An isoleucine lies in the middle of this site on the Bifidobacterium excisionase, among nonpolar and aromatic side chains bordered by acidic ones. The binder is a helical miniprotein of 84 residues. All structures here are modeled, and the effects on binding are estimates that no experiment has tested.

Target sequence: MKDSNERPLPSDVPVEDTLTISEFLHSVHHPQEDMTRATIRFGQYAFNQYRKQYGRPPYTRRINGNGPVKVYLDPIEYIFLCSTYEQWRRRQQGKEHA

Starting binder sequence: SSPWLQATRVFVRYVHQTGKAVNAAKRELEEAFRRQDYALLREVLKKYIGMIDIEDFIAFWAEQEGVSREEARRRVEAFVARLN

Modelled complex:
Amino acid sequence: MKDSNERPLPSDVPVEDTLTISEFLHSVHHPQEDMTRATIRFGQYAFNQYRKQYGRPPYTRRINGNGPVKVYLDPIEYIFLCSTYEQWRRRQQGKEHA
Amino acid sequence: SSPWLQATRVFVRYVHQTGKAVNAAKRELEEAFRRQDYALLREVLKKYIGMIDIEDFIAFWAEQEGVSREEARRRVEAFVARLN
Repeated sequence: MKDSNERPLPSDVPVEDTLTISEFLHSVHHPQEDMTRATIRFGQYAFNQYRKQYGRPPYTRRINGNGPVKVYLDPIEYIFLCSTYEQWRRRQQGKEHA
Repeated sequence: SSPWLQATRVFVRYVHQTGKAVNAAKRELEEAFRRQDYALLREVLKKYIGMIDIEDFIAFWAEQEGVSREEARRRVEAFVARLN
């Protein structure tokens, strides 16, 4: 039973070499008062951008039996997250200018 | 996570958040990601760490990681040495 939107993390990749969206947002010091909203909204934006640009979903893993949770490889996919976050922030600012 | 991973993350943040790196660095980092090519990533880091204002990068590191400037300097110097 394999979901076409799932790419399980390869068994040879240590969990500590991955990031969730929440961990990424903390690493870039996203404002704490906006963290819950950004985890959902940026998380969806990043997922969609990853699939659009690279033709496959990001990796997933289970955390304490829960999941699947999207994870991004440290440091190679951190590059993608940084670029995509910059784009997302610009779009958020554009929406706030009326 | 290793010191190498930390240093790479901080450099990637520097390139994207400060606007103080050359635009070519962003493109080449993205190409390494697109290819999932860690050897290319290493070569890109080596190339561009030699082109940035190292004192500015040390200050950025200290602020981002919440460490003293002296500790950030030690970390940046170790990263540079490992790249060479």

At the start, the binder's first helix lies along target Pro75, Tyr78 and Cys82. Its second helix crosses target Ile79 and reaches Tyr54, while its third meets Ile76. Each design below is made from the running best and compared with it.

## Design 1: position 17

Swapping glutamine 17 to tyrosine is predicted to be very damaging. The glutamine, in the binder's first helix, only grazes target Val28. With tyrosine, the complex cannot be modeled reliably, and so faint an original contact does not explain why.

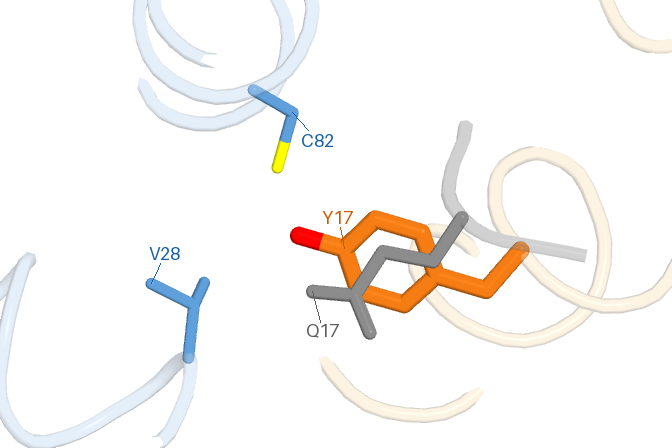
Glutamine 17 to tyrosine, with the old side chain gray, the new one orange, and target Val28 and Cys82 blue. In every panel, a dashed line is a polar contact in that particular model; the text follows the consensus of the predictions, so the two can differ.

## Design 2: position 16

Changing histidine 16 to alanine is predicted to impair binding severely. This first-helix histidine rests against target Cys82 and Ser83, and the alanine version has no dependable bound arrangement. A methyl group is probably too short to reach that surface.

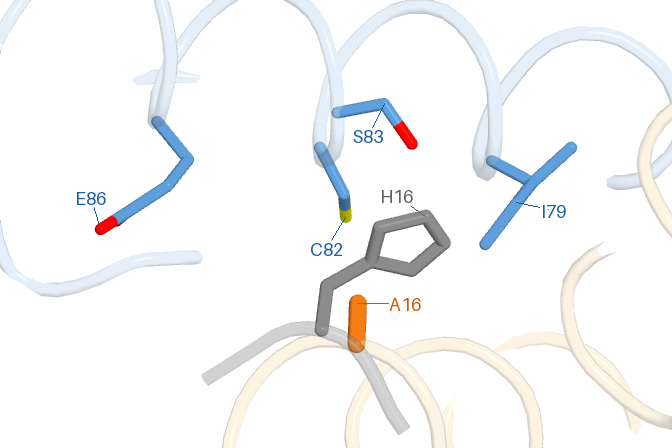
Histidine 16 to alanine, beside target Cys82, Ser83 and Glu86.

## Design 3: position 33

With phenylalanine 33 to glutamine, predicted binding is much stronger. The ring, on the second helix, lies against target Tyr50, Tyr54, Ile76, Glu77, Ile79 and Phe80. Glutamine still touches Ile79 and Phe80, and adds side-chain and backbone hydrogen bonds to Tyr54. Binder Glu30 and Gln36 also gain hydrogen bonds, to target Ser83 and Tyr54 respectively.

A slimmer, polar side chain may satisfy the tyrosine while letting its neighbors settle closer. This design becomes the running best.

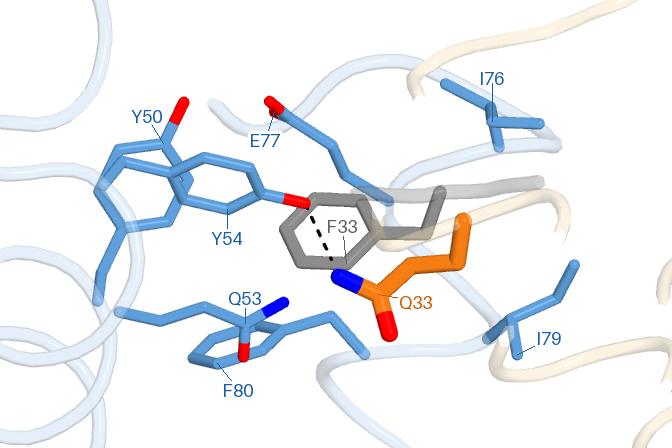
Phenylalanine 33 to glutamine, among target Tyr50, Tyr54, Ile79 and Phe80.

## Design 4: position 64

Glutamine 64 to leucine is predicted to be strongly deleterious. On the fourth helix, a backbone hydrogen bond to target His29 fades to a glancing contact. Binder Arg13 also loses its hydrogen bond to target Tyr78, and a new contact between binder Arg34 and target Gln53 apparently cannot compensate.

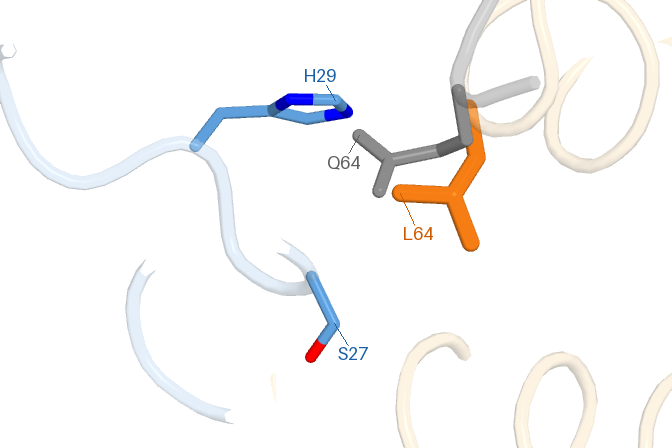
Glutamine 64 to leucine, near target Ser27 and His29.

## Design 5: positions 29 and 64

Pairing leucine 29 to methionine with glutamine 64 to leucine makes predicted binding much weaker. Methionine keeps the second helix's contact with target Ile79, the backbone bond to His29 survives, and binder His16 gains a hydrogen bond to target Glu86. Yet binder Arg13 again loses its bond to target Tyr78. Leu64 fares badly alone, so methionine's own effect is unknown.

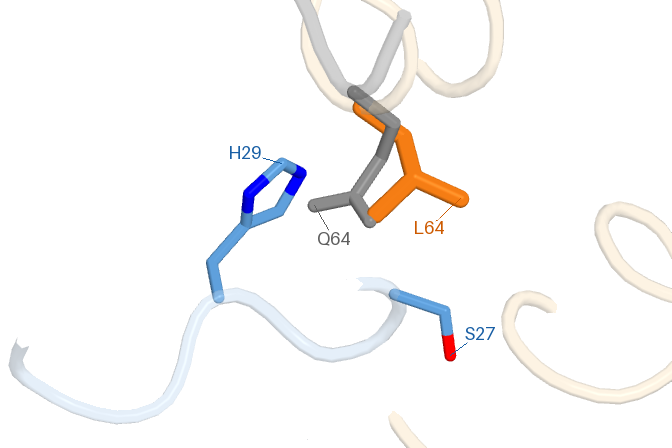
Glutamine 64 to leucine in the paired design, with target Ser27 and His29.

## Design 6: position 41

The swap of leucine 41 to lysine is predicted to be highly damaging. In the running best, this third-helix leucine sits against target Ile76 and Ile79. Lysine yields no trustworthy model of the complex, plausibly because burying a charge against isoleucines is costly.

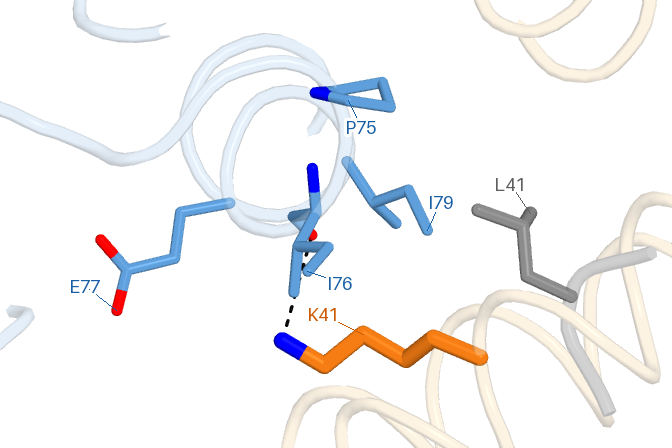
Leucine 41 to lysine, next to target Ile76 and Ile79.

## Design 7: position 64

Predicted binding is far weaker after changing glutamine 64 to arginine. The backbone bond to target His29 disappears, binder His16 loses its packing against target Ser83, and binder Arg13 loses its hydrogen bond to target Tyr78. That last loss also accompanies leucine, suggesting that Gln64 helps position the first helix's contacts.

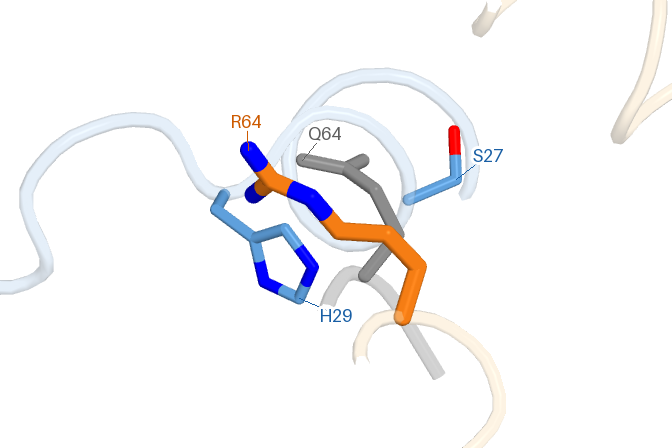
Glutamine 64 to arginine, near target Ser27 and His29.

## Design 8: positions 22 and 23

Together, valine 22 to proline and asparagine 23 to proline are predicted to be beneficial. These positions, where a loop enters the second helix, make no lasting target contact before or after. Proline restricts the backbone and may stiffen this turn, though neither swap can be credited alone. Both join Gln33 in the running best.

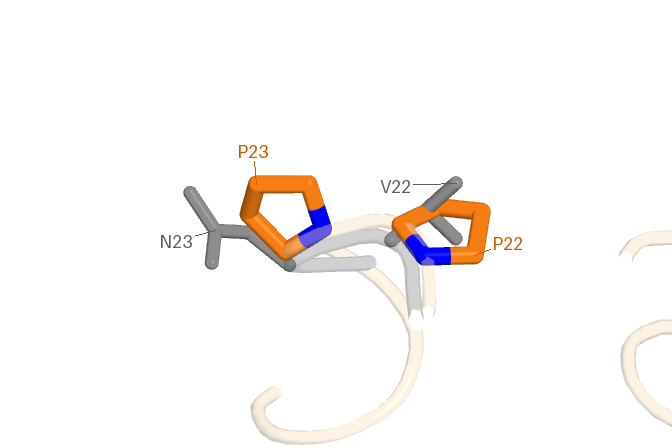
Valine 22 to proline and asparagine 23 to proline, with no target residue close enough to draw.

## Design 9: position 33

Turning glutamine 33 to histidine is predicted to impair binding greatly. Histidine hydrogen bonds to target Tyr54 and the Ile76 backbone, and still touches Ile79 and Phe80. However, the backbone bond to Tyr54 goes, as does binder His16's bond to target Ser83. Given phenylalanine's showing, a rigid ring may fit here less well than a flexible amide.

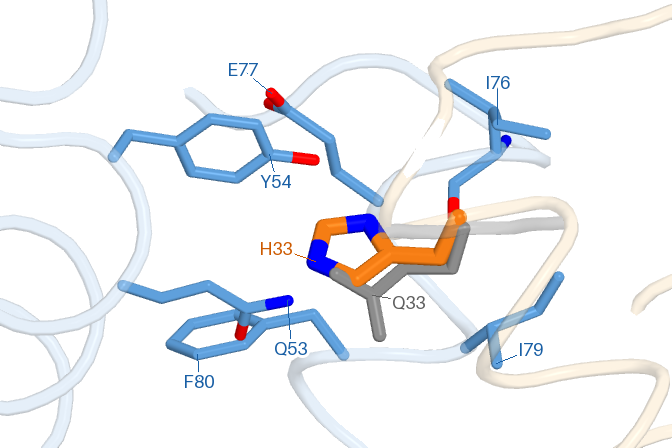
Glutamine 33 to histidine, among target Tyr54, Ile76, Ile79 and Phe80.

## Design 10: position 9

Arginine 9 to leucine is predicted to be severely deleterious. From the first helix, arginine forms a salt bridge with target Asp74 and leans on Tyr78. Leucine has neither the charge nor the reach, which may be why the binder can no longer be placed with confidence.

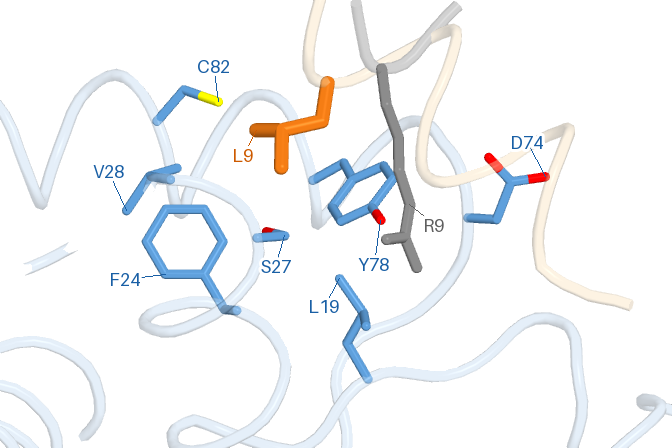
Arginine 9 to leucine, with target Leu19, Asp74 and Tyr78.

## Design 11: position 29

Swapping leucine 29 to tyrosine leaves predicted binding much weaker. Both touch target Ile79, but binder Val12 and Arg13 stop packing against target Tyr78, and binder His16 trades its hydrogen bond from target Ser83 to Glu86. Although binder Tyr38 gains contact with target Pro75, the bulkier residue at 29 seems to unseat the first helix.

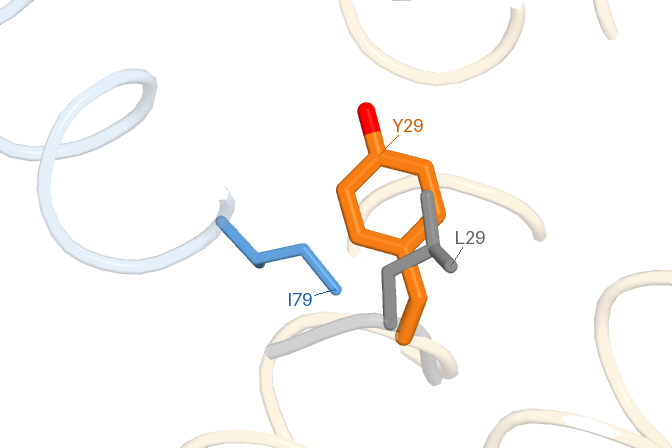
Leucine 29 to tyrosine, beside target Ile79.

## Design 12: position 38

Tyrosine 38 to leucine is predicted to be neutral. Leucine keeps this third-helix position against target Ile76 and also reaches Pro75, so a nonpolar contact appears sufficient without the ring or hydroxyl. The running best retains tyrosine.

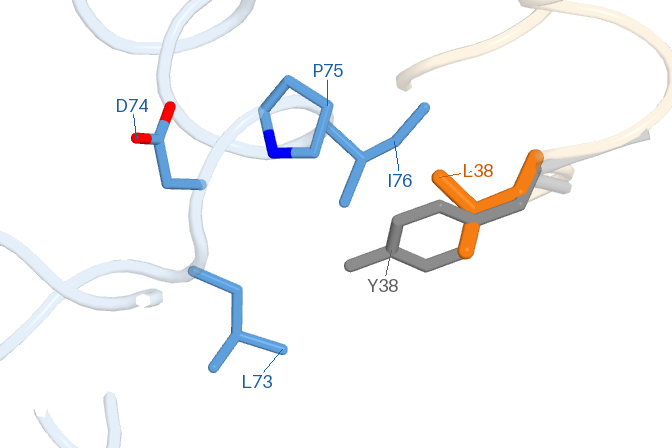
Tyrosine 38 to leucine, near target Pro75 and Ile76.

## Design 13: position 29

Changing leucine 29 to lysine is predicted to be very damaging. Lysine still touches target Ile79, but brings a charge to a nonpolar surface, and binder His16 loses its bond to target Ser83. Taken with tyrosine, this suggests that both shape and hydrophobicity matter here.

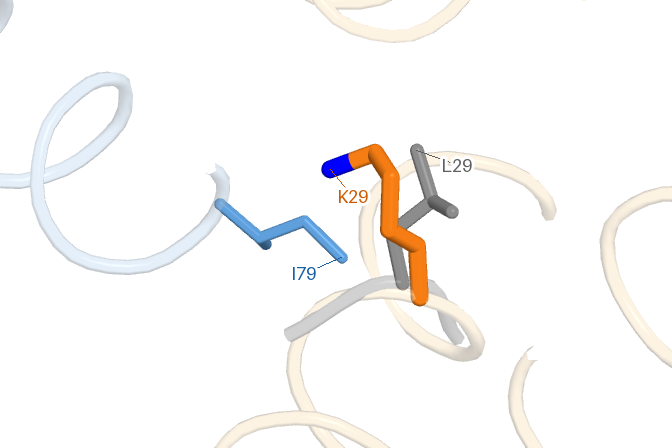
Leucine 29 to lysine, beside target Ile79.

## Design 14: position 26

With lysine 26 to isoleucine, predicted binding is weaker. The second-helix lysine forms a salt bridge with target Glu86, whereas the shorter, uncharged isoleucine finds no consistent partner. Losing the charge pair is the likely cost.

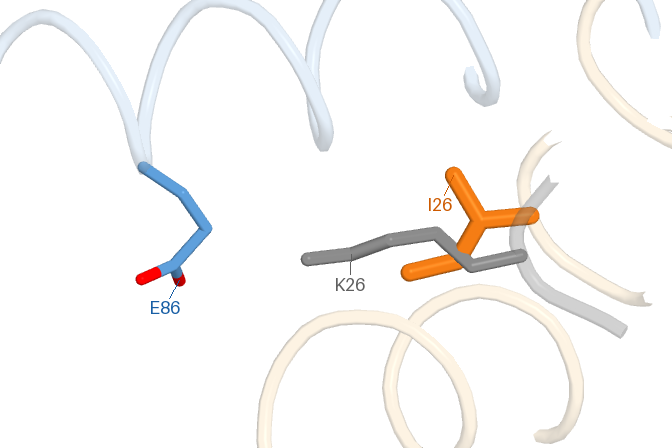
Lysine 26 to isoleucine, near target Glu86.

## Design 15: positions 9 and 38

Combining arginine 9 to methionine with tyrosine 38 to histidine is predicted to impair binding sharply. Methionine stays against target Tyr78 but gives up the Asp74 salt bridge, while histidine keeps the Ile76 contact. Binder Gln36 loses its hydrogen bonds to target Tyr54 and Glu77, although binder Gln33 gains one to target Gln53. This design alone cannot apportion the effect between the swaps.

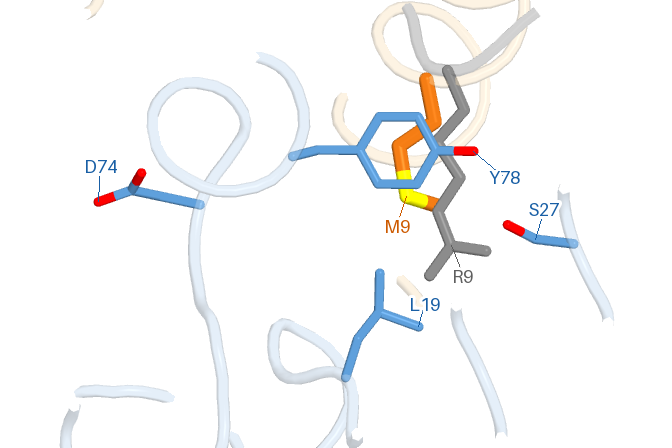
Arginine 9 to methionine in the paired design, with target Asp74 and Tyr78.

## Design 16: position 36

Glutamine 36 to tryptophan is predicted to be deleterious. This loop glutamine hydrogen bonds to target Tyr54 and Glu77. Tryptophan covers both, along with Leu73 and Ile76, but makes neither bond. Broader packing seems a poor exchange for matched polar contacts.

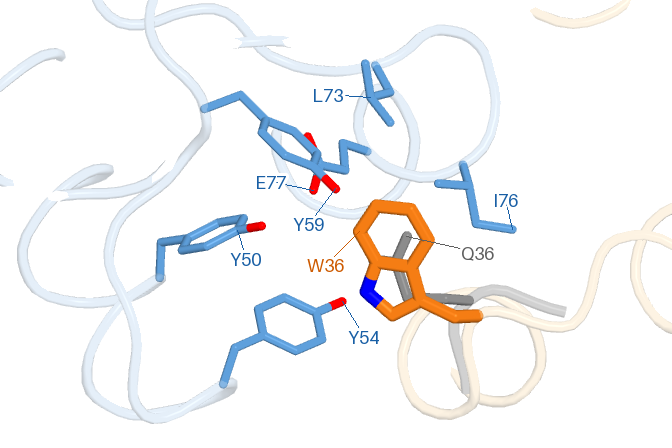
Glutamine 36 to tryptophan, among target Tyr54, Leu73, Ile76 and Glu77.

## Design 17: position 5

Swapping leucine 5 to asparagine is predicted to be advantageous. Early in the first helix, leucine touches target Asp74 and Pro75. Asparagine stays against Asp74 and adds a hydrogen bond to target Asp17. An amide probably suits this acidic edge better, even though binder His16 loses its packing against target Ser83. Asn5 enters the running best.

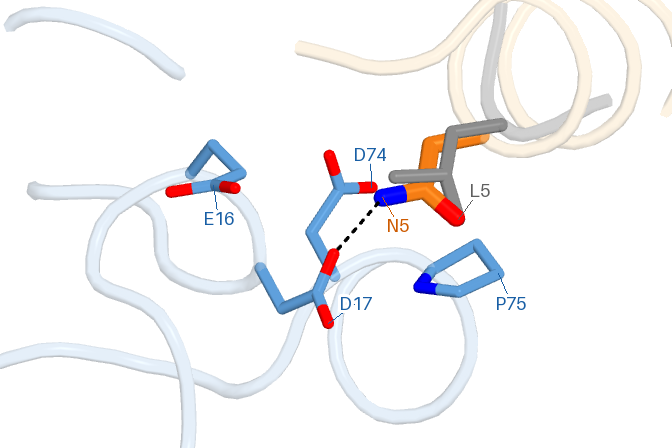
Leucine 5 to asparagine, with target Glu16, Asp17, Asp74 and Pro75.

## Design 18: position 9

On its own, arginine 9 to methionine makes predicted binding weaker. Methionine touches target Asp74 and Tyr78 but cannot form the salt bridge, and binder His16 shifts its hydrogen bond from target Ser83 to Glu86. As with leucine, the missing charge is a likely cause.

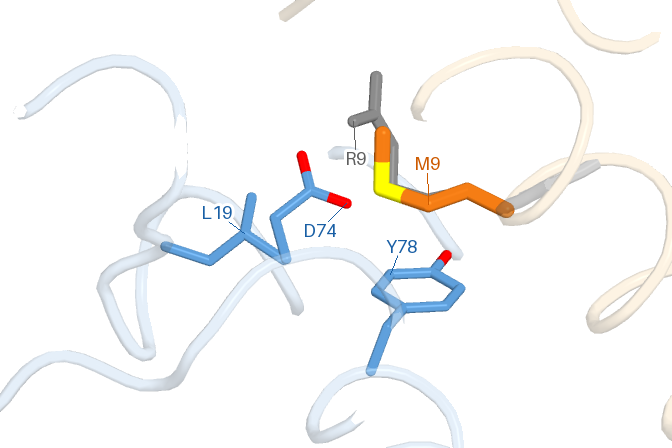
Arginine 9 to methionine, beside target Leu19, Asp74 and Tyr78.

## What this target wants

The best design overall is design 17, which carries Asn5, Pro22, Pro23 and Gln33. Its predicted binding is much stronger than the start's, and its interface is modeled with confidence.

Final binder sequence: SSPWNQATRVFVRYVHQTGKAPPAAKRELEEAQRRQDYALLREVLKKYIGMIDIEDFIAFWAEQEGVSREEARRRVEAFVARLN

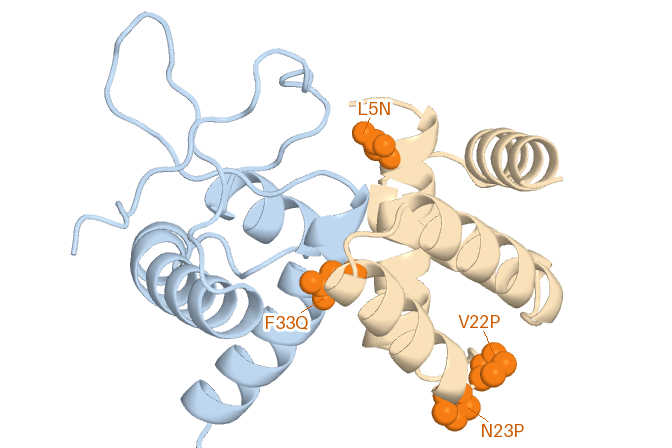
The final complex, with the target pale blue, the binder pale orange, and side chains that differ from the start as orange spheres.

The predictions favor a nonpolar center, with binder Leu29 and Leu41 against target Ile79 and Ile76. Binder Val12 also lies there, though it is never varied, and position 38 accepts tyrosine or leucine.

Around that center they favor specific polar partners. Binder Arg9 and Lys26 supply positive charges for target Asp74 and Glu86. Amides suit binder positions 5, 33 and 36, the first bonding to target Asp17 and the others to Tyr54. Binder His16 is preferred beside target Cys82 and Ser83, as are glutamines at 17 and 64, the latter perhaps supporting binder Arg13's bond to target Tyr78. Away from the interface, the proline pair is favored.

The models argue against lysine in the nonpolar center, removing either salt bridge, trimming His16 to alanine, and placing aromatic rings at binder positions 17, 29, 33 or 36.